The target, from unclassified Enterococcus, is an alpha-L-rhamnosidase C-terminal domain-containing protein, perhaps one domain of it: MFASYGYWFVRHLLGIQMTSAGILIQPAIDVPLAHVKGSLQSTFGLVALSWEKTDRTVRLTVELPRTCGYEISQMKGFRKVSEKIEDEGSRKKVTVSIRLLLN
The starting binder, an 80-residue minibinder: QEEFEINRFRIEVPRKLKDGTLRALIEMEEDENGVVHLRLTIRRGGEVLIENFSSSDVEEFRKFAARTMELILGPEEEQQ

Folding the sequences together gives this model.
């Protein structure tokens, strides 16, 4: 019994899936929107994510509890250009730049 | 208690259109009986559309989610 329907907007607009260790980020690069931001209250605590597309670049900013793990999923159609982690005490802030690839 | 539970979320979708900015806000809370409560707020050109959803039925949720995405991602609407 998985409460996947409560997940739907989080998964498809923010690109967040919950895991046993924290979150898996699958960037929502297929959504035809320029930017989305949101937050969710989870078992691990508050997770906030925003993403913005400019031309062929996507910038993600994630803020999550220090104890919440994260992983950015490798997917076809993009390449991670940079990833910066800022330790802010009880929380961490991750900034990721992604280049969208053309066929 | 399940590791994968999401009790609340809030998602903002600002969308620039030719005639101004549409701002969609999706808010969700799950109550103690497992009922999902959703509010969709769409603001455009001084107009506000608010739709509320409350159900524990997954198929009713899927219909609401599909309609929500059509409102947010649909084709440009004619301006009055």
């Amino acid at each position: 019994m998985f409460a996947s329907y409560g997940y739907w907007f989080v998964r498809h607009l923010l690109g967040i899936q919950m895991t046993s260790a924290g979150i898996l980020i699958q960037p929502a690069i297929d959504v035809p929107l320029a930017h989305v931001k949101g937050s969710l209250q989870s078992t691990f605590g508050l997770v906030a994510l925003s993403w913005e597309k400019t031309d062929r670049t996507v910038r993600l900013t994630v803020e999550l509890p220090r104890t919440c793990g994260y992983e950015i999923s490798q997917m076809k159609g993009f390449r991670k250009v940079s990833e910066k982690i800022e330790d802010e005490g009880s929380r961490k802030k991750v900034t990721v730049s992604i280049r969208l690839l053309l066929n | 208690q399940e590791e994968f539970e999401i009790n609340r979320f809030r998602i903002e979708v600002p969308r620039k259109l030719k005639d101004g900015t549409l701002r969609a806000l999706i808010e969700m809370e799950e109550d103690e009986n497992g009922v999902v409560h959703l509010r969709l707020t769409i603001r455009r050109g001084g107009e506000v559309l608010i739709e509320n959803f409350s159900s524990s039925d997954v198929e009713e949720f899927r219909k609401f989610a599909a309609r929500t995405m059509e409102l947010i991602l649909g084709p440009e609407e004619e301006q009055q």

Q: Where does the binder sit, and how are mutants compared?

A: Strand 1 of the binder (Asn7 to Arg15) pairs with the target strand around Lys37 to Gln41. Strand 1 and helix 1 of the binder also cover a greasy target patch: Tyr5, Trp8, Phe9, Val10, Leu13, Leu14 and Leu33. Each mutant is built on the current lead and replaces it only if predicted better; otherwise its replacements are dropped. Structures and outcomes alike are computed, and no experiment stands behind them.

## V36W, V58L, M69I

Q: I'm deciding whether to order the V36W, V58L, M69I mutant. Is it predicted to bind the target better or worse than the current lead?

A: Much worse; predicted binding drops sharply, and the starting design stays the lead. On strand 3, binder Val36 has no steady contact, while Trp36 reaches target Gly6. On helix 1, Leu58 still meets target Tyr5, and Ile69 keeps Met69's neighbors, target Trp8, Phe9 and Leu13. Binder Phe61 loses target Trp8. That one loss hardly explains so large a fall.

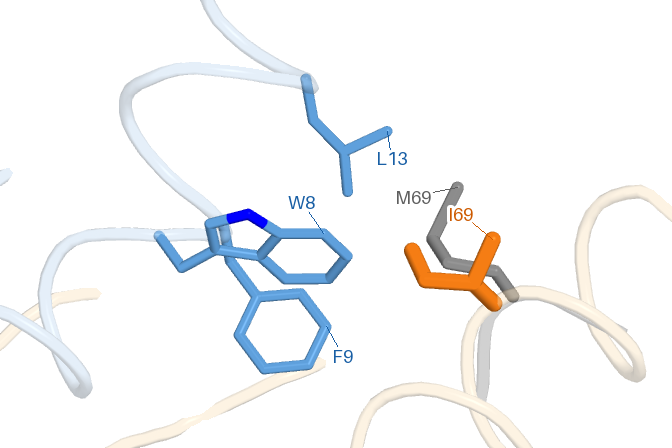
M69I near target Trp8, Phe9 and Leu13, with the old side chain gray, the new one orange and target residues blue. Only one of the repeated predictions is pictured each time, with dashes for its possible hydrogen bonds; the text goes by what most predictions agree on, which may be fewer bonds.

## F9M, L73F

Q: Answer with up, down, or flat: how is the F9M, L73F mutant predicted to affect binding?

A: Down, so the lead is unchanged. In strand 1, binder Phe9 packs against target Phe9, Val10 and Leu40; Met9 gives up Leu40. Late in helix 1, Phe73 keeps target Pro32 and Leu33 and adds Leu13 and Val31. Elsewhere, binder Met28 gains target Gly6 and binder Phe61 loses Trp8. Losing an aromatic ring at position 9 may cost more than Phe73 gains, though the pair is not separated.

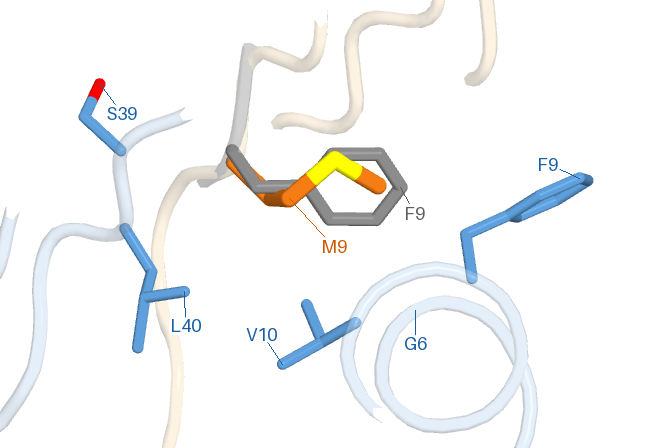
F9M beside target Phe9, Val10 and Leu40.

## E2Q, E5A, M69D

Q: Rank E2Q, E5A, M69D against the current lead: which is predicted to bind the target more strongly?

A: The lead does, by a wide margin in the prediction, and it stays. Position 2, in the binder's opening loop, has no steady contact before or after. Ala5 still grazes target Gln41, Ser42 and Thr43, and now Tyr7. In helix 1, Asp69 keeps target Trp8 but loses Phe9 and Leu13. A likely reason is that a negative charge suits this greasy patch poorly.

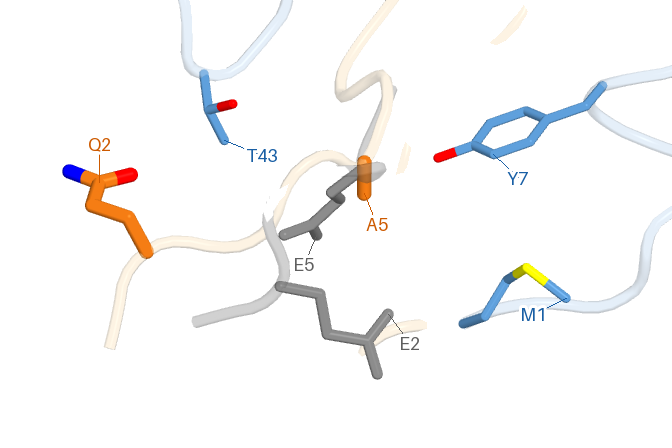
E2Q and E5A near target Met1, Tyr7 and Thr43.

## E12D, R15S, F61L

Q: Should I expect E12D, R15S, F61L to boost binding?

A: No, the prediction is a decline, and the lead holds. In strand 1, Asp12 keeps its backbone pairing with target Lys37 but loses Glu12's salt bridge to it. Ser15 loses Arg15's packing on target Leu33. In helix 1, Leu61 swaps target Tyr5, Trp8 and Phe9 for Phe2. Binder Phe4 gains target Phe44 and Arg62 gains Tyr5, while Ile72 loses Leu33. The smaller, less interactive side chains probably hurt together; their shares are unknown.

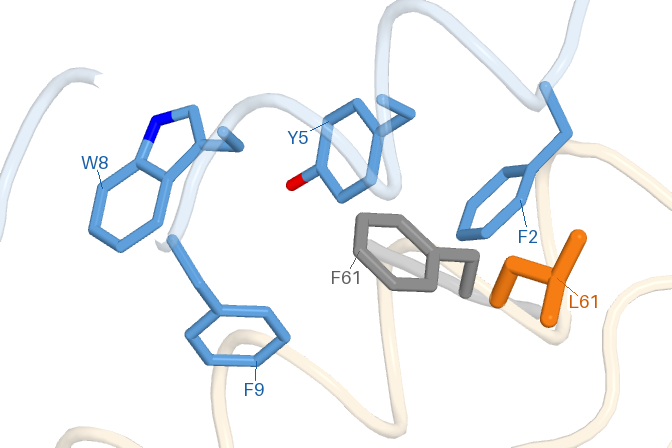
F61L near target Phe2, Tyr5, Trp8 and Phe9.

## V36L, M69Q, I72L

Q: I'm deciding whether to order the V36L, M69Q, I72L mutant. Is it predicted to bind better or worse than the current lead?

A: Worse; predicted binding drops and the lead stays. On strand 3, Leu36 merely grazes target Phe2 and Ala3. In helix 1, Gln69 holds target Trp8 but loses Phe9 and Leu13, and Leu72 touches Leu13, Pro32 and Leu33 only lightly, where Ile72 packs firmly on Leu33. Binder Leu73 gains target Val31. Polar Gln69 in a greasy spot is a plausible cause, not an isolated one.

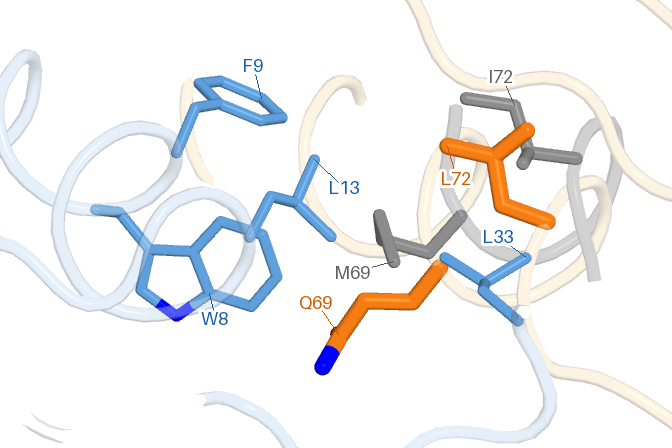
M69Q and I72L near target Trp8, Phe9, Leu13 and Leu33.

## E5D, I11A

Q: Answer with up, down, or flat: how is the E5D, I11A mutant predicted to affect binding?

A: Down, and steeply, so the lead is kept. In the lead, binder Glu5 only brushes target Gln41, Ser42 and Thr43, but Ile11, mid-strand 1, packs on Phe9, Val10, Leu13 and Leu14. The mutant's placement is too uncertain to read new contacts. Ala11 is probably too small to fill that greasy space.

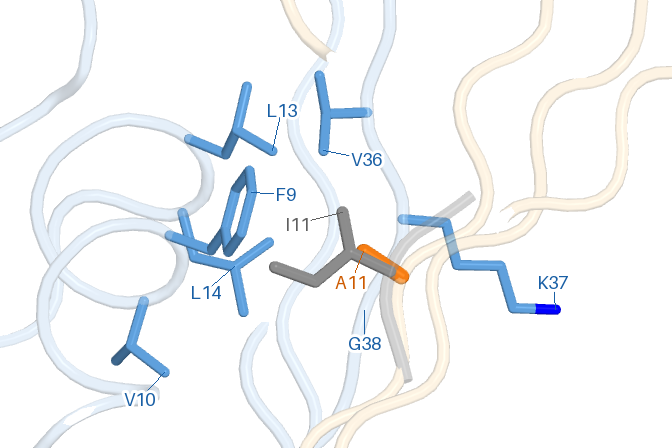
I11A near target Phe9, Val10, Leu13 and Leu14.

## V13N, I72H

Q: Rank V13N, I72H against the current lead: which is predicted to bind the target more strongly?

A: The lead, by a large predicted margin; it remains. Binder Val13, in strand 1, packs on target Leu33 and Val36, and Ile72, in helix 1, on Leu33. The model finds no dependable placement for the mutant. Both replacements put polar groups against greasy target residues, which likely weakens the fit, though neither is tested alone.

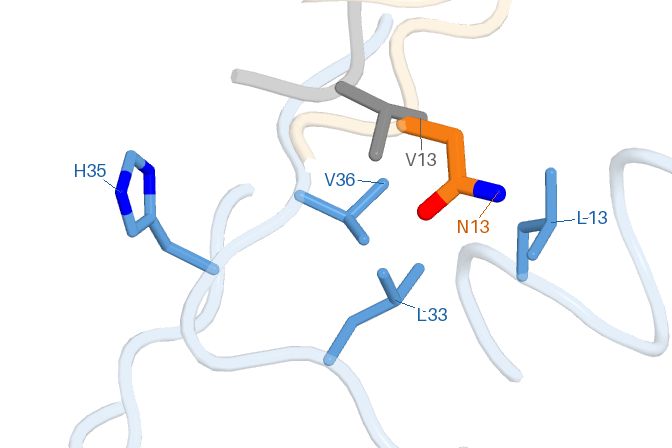
V13N, laid onto the earlier design's pose, near target Leu33 and Val36.

## F4Y, R8H, G34W

Q: Should I expect F4Y, R8H, G34W to boost binding?

A: No, expect a predicted decline; the lead stands. In the opening loop, Tyr4 moves from target Phe2 to Met18. In strand 1, His8 keeps Arg8's backbone pairing with target Gln41. On strand 3, Gly34 has no steady contact and Trp34 only skims target Met1. These contacts do not show which replacement is at fault.

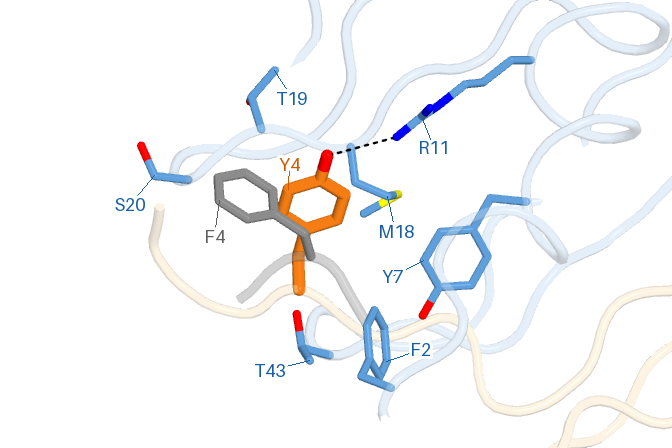
F4Y near target Phe2, Met18 and Thr19.

## E3N, I6F

Q: I'm deciding whether to order the E3N, I6F mutant. Is it predicted to bind better or worse than the current lead?

A: Neither; predicted binding is about the same, and the lead is unchanged. Both positions are in the binder's opening loop. Asn3 lightly touches target Ser20 and Thr43, where Glu3 has nothing steady. Phe6 keeps Ile6's neighbors, target Tyr7, Val10, Met18 and Leu40, and adds Gly6 and Ser42. The larger greasy side chain apparently fits, but its extra contacts bring no predicted gain.

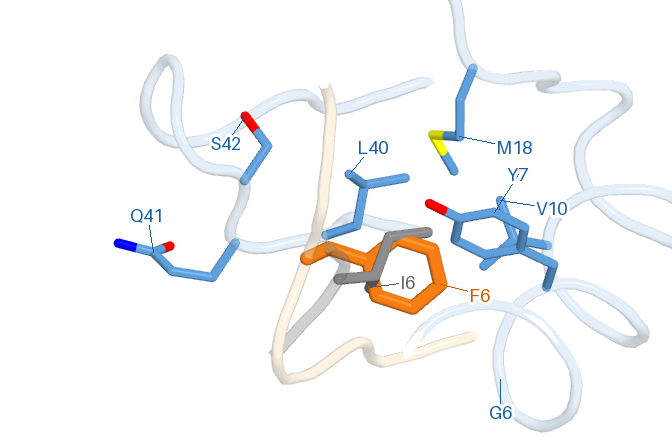
I6F near target Gly6, Tyr7, Val10, Met18 and Leu40.

## I11F, L38N

Q: Answer with up, down, or flat: how is the I11F, L38N mutant predicted to affect binding?

A: Down, by a lot, and the lead stays. Binder Ile11 packs on target Phe9, Val10, Leu13 and Leu14; Leu38, on strand 3, packs on Phe9. No reliable placement emerges for the mutant, so its contacts cannot be compared. Phe11 may be too bulky for its space, and polar Asn38 may suit target Phe9 poorly; the two are not separated.

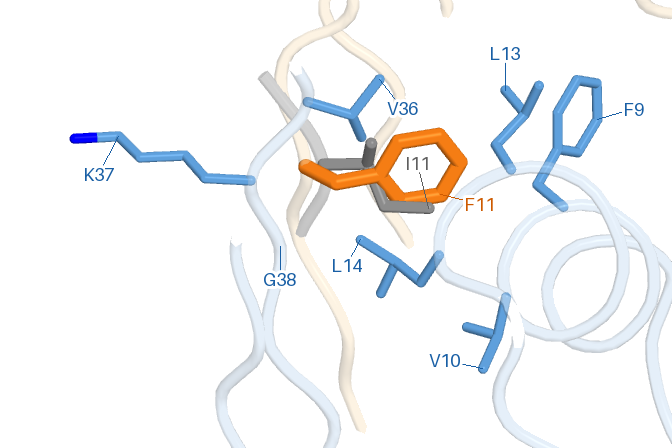
I11F near target Phe9, Val10, Leu13 and Leu14.

## E3L, I6V

Q: Rank E3L, I6V against the current lead: which is predicted to bind the target more strongly?

A: Neither; they look equivalent in the prediction, and the lead is retained. Leu3 gains packing on target Ser20. Val6 keeps target Tyr7, Met18 and Leu40 but loses Ile6's contact with Val10. Val6 is smaller but still greasy, which may be why little changes.

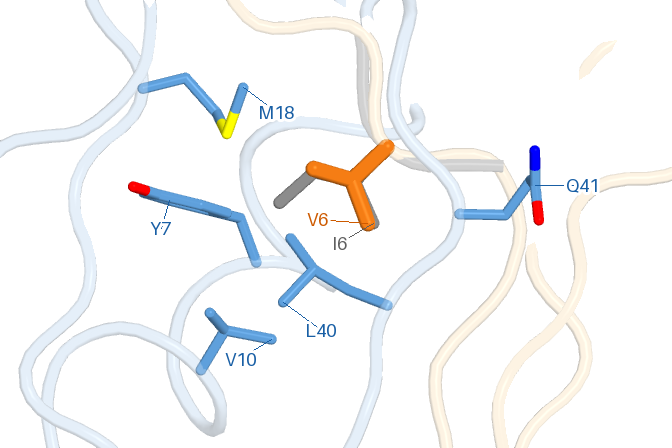
I6V near target Tyr7, Val10, Met18 and Leu40.

## F4Y, P14V

Q: Should I expect F4Y, P14V to boost binding?

A: Yes, a boost is predicted, and both replacements carry forward in a new lead. Tyr4 leaves target Phe2 for Met18 and Thr19. At the end of strand 1, Val14 keeps Pro14's packing on target His35 and adds backbone hydrogen bonds with Ala34 and His35. Binder Arg15 gains target Pro32 and Lys16 gains Ala34, while Ile72 loses Leu33. Proline suits strand pairing poorly, so V14 may help, but the pair is not split.

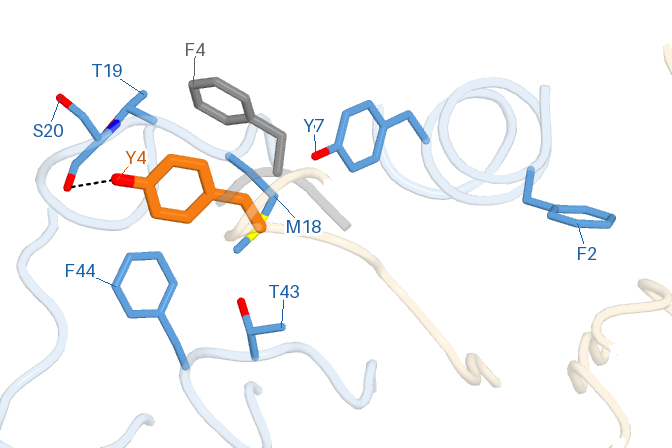
F4Y near target Phe2, Met18 and Thr19.

## E5R, I11K, A65R

Q: I'm deciding whether to order the E5R, I11K, A65R mutant. Is it predicted to bind better or worse than the current lead?

A: Far worse; predicted binding collapses, and the Tyr4, Val14 lead stays. In that lead, binder Glu5 pairs through its backbone with target Thr43, Ile11 packs on Phe9, Val10, Leu13 and Leu14, and helix 1's Ala65 packs on Trp8. The mutant has no trustworthy placement. Positive charges at 11 and 65 probably clash with the greasy surroundings.

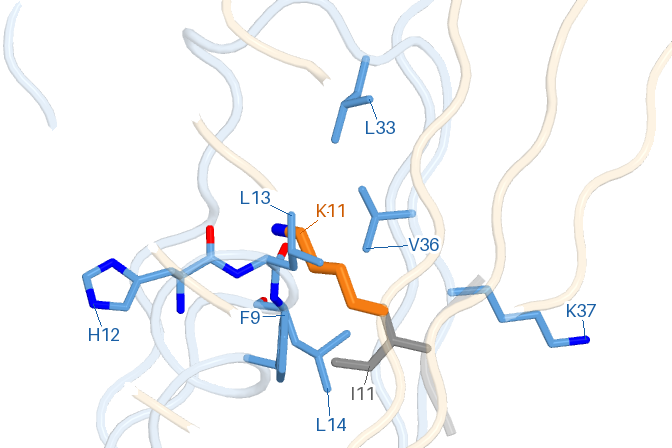
I11K, laid onto the earlier design's pose, near target Phe9, Leu13 and Leu14.

## E3P, A66E

Q: Answer with up, down, or flat: how is the E3P, A66E mutant predicted to affect binding?

A: Flat, so the lead is unchanged. Pro3 grazes target Thr43 just as Glu3 does, and position 66, on helix 1, has no steady target contact with either residue. With so little contact at stake, little change is unsurprising.

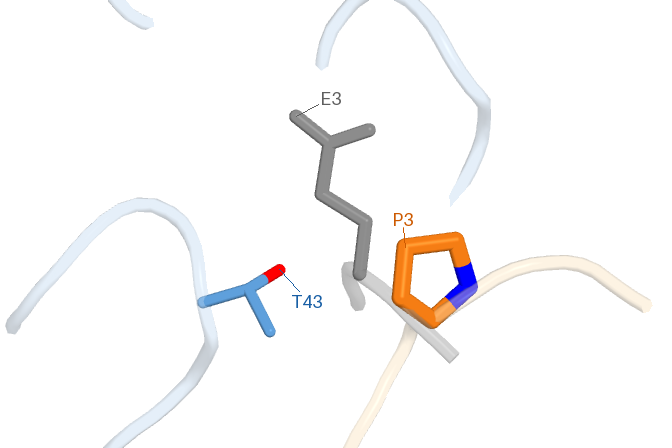
E3P near target Thr43.

## F9Y, F61Y

Q: Rank F9Y, F61Y against the current lead: which is predicted to bind the target more strongly?

A: Neither; they are predicted to be equivalent, and the lead stays. Tyr9 keeps target Gly6, Phe9, Val10 and Leu40, adds Tyr7, and its side chain hydrogen-bonds to Gly6's backbone. Tyr61 keeps target Tyr5 and Trp8, swaps Phe9 for Gly6, and its side chain bonds to Tyr5's backbone. Meanwhile binder Ile6 loses Val10 and Asn7 loses its backbone pairing with Gln41. Gains and losses may cancel, with aromatic rings kept at both positions.

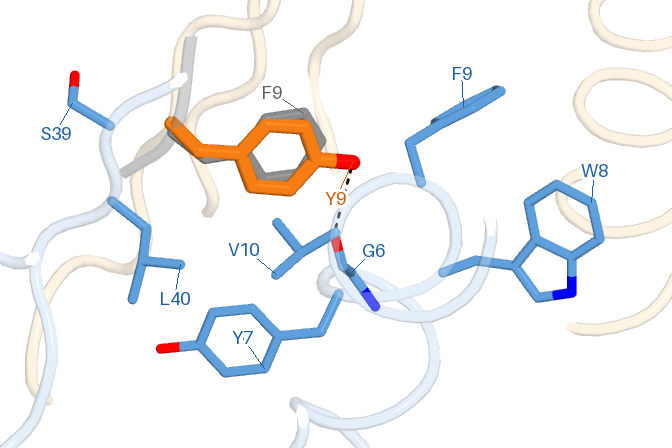
F9Y near target Gly6, Tyr7, Phe9, Val10 and Leu40.

## V13H, V35W, S55M

Q: Should I expect V13H, V35W, S55M to boost binding?

A: No, expect a large predicted decline; the lead stays. Binder Val13 packs on target Leu33 and Val36, Val35 on strand 3 has no steady contact, and the backbone of loop residue Ser55 hydrogen-bonds to target Tyr5. The mutant's placement is unreliable. Polar His13 facing greasy residues is a plausible contributor, but its partners cannot be excluded.

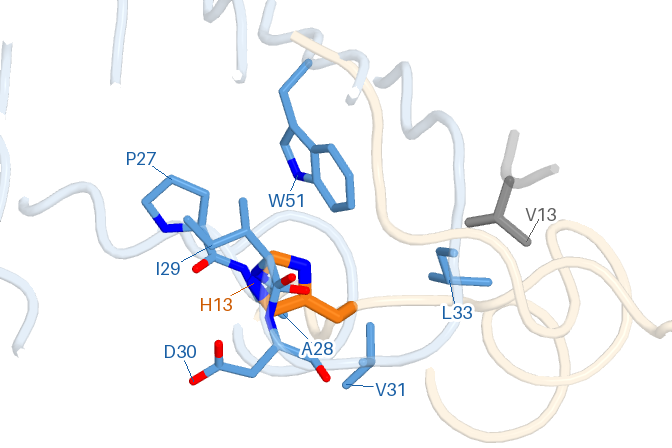
V13H, laid onto the earlier design's pose, near target Leu33, Ile29 and Trp51.

## E2P, E5Y, V58E

Q: I'm deciding whether to order the E2P, E5Y, V58E mutant. Is it predicted to bind better or worse than the current lead?

A: Better; predicted binding improves, and all three replacements carry forward. Pro2 loses Glu2's light touches on target Met1 and Ala3. Tyr5 keeps the backbone pairing with target Thr43, and its backbone makes a further hydrogen bond to Thr43. In helix 1, Glu58 grazes target Phe2 as well as Tyr5. The added bond may help, but these modest changes do not settle which replacement matters.

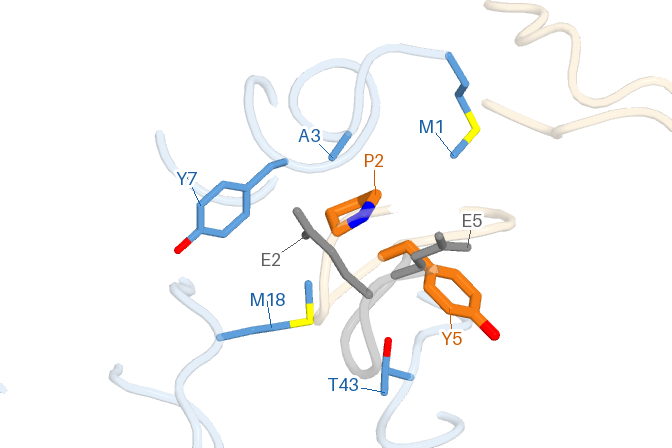
E2P and E5Y near target Met1, Ala3, Tyr7 and Thr43.

## The design that results

The best design overall carries E2P, F4Y, E5Y, P14V and V58E, and is predicted to bind better than the start: QPEYYINRFRIEVVRKLKDGTLRALIEMEEDENGVVHLRLTIRRGGEVLIENFSSSDEEEFRKFAARTMELILGPEEEQQ

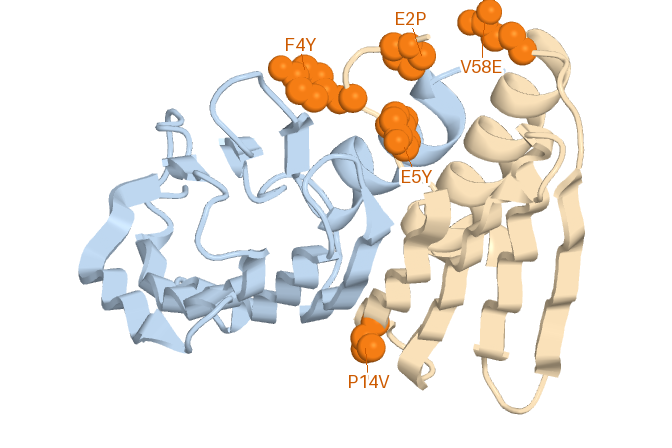
The whole final complex, target pale blue and binder pale orange, with side chains that differ from the start as orange spheres.

Q: What does this target want from a binder?

A: The predictions favor an edge strand that pairs with target Lys37 to Gln41 and extends to Ala34 and His35, where Val14 appears with better pairing than Pro14. They favor Ile at binder position 11, since mutants with Ala, Phe or Lys there all fall far, and Val at 13, where Asn and His accompany large falls. Met69 also looks worth keeping: Ile, Asp and Gln each appear in weaker mutants. All these replacements came with others, so the blame is shared.

Positions 9 and 61 seem to want aromatic rings; Phe and Tyr look interchangeable, while Met9 and Leu61 sit in weaker mutants. Position 6 accepts Ile, Val or Phe, and position 3 is permissive. Tyr4 is ambiguous, appearing in both a weaker and a stronger mutant, and Tyr5 is promising but unisolated. Above all, avoid charged or polar side chains against target Phe9, Leu13 and Leu33, and be wary of large residues on strand 3, where Trp brings no predicted gain.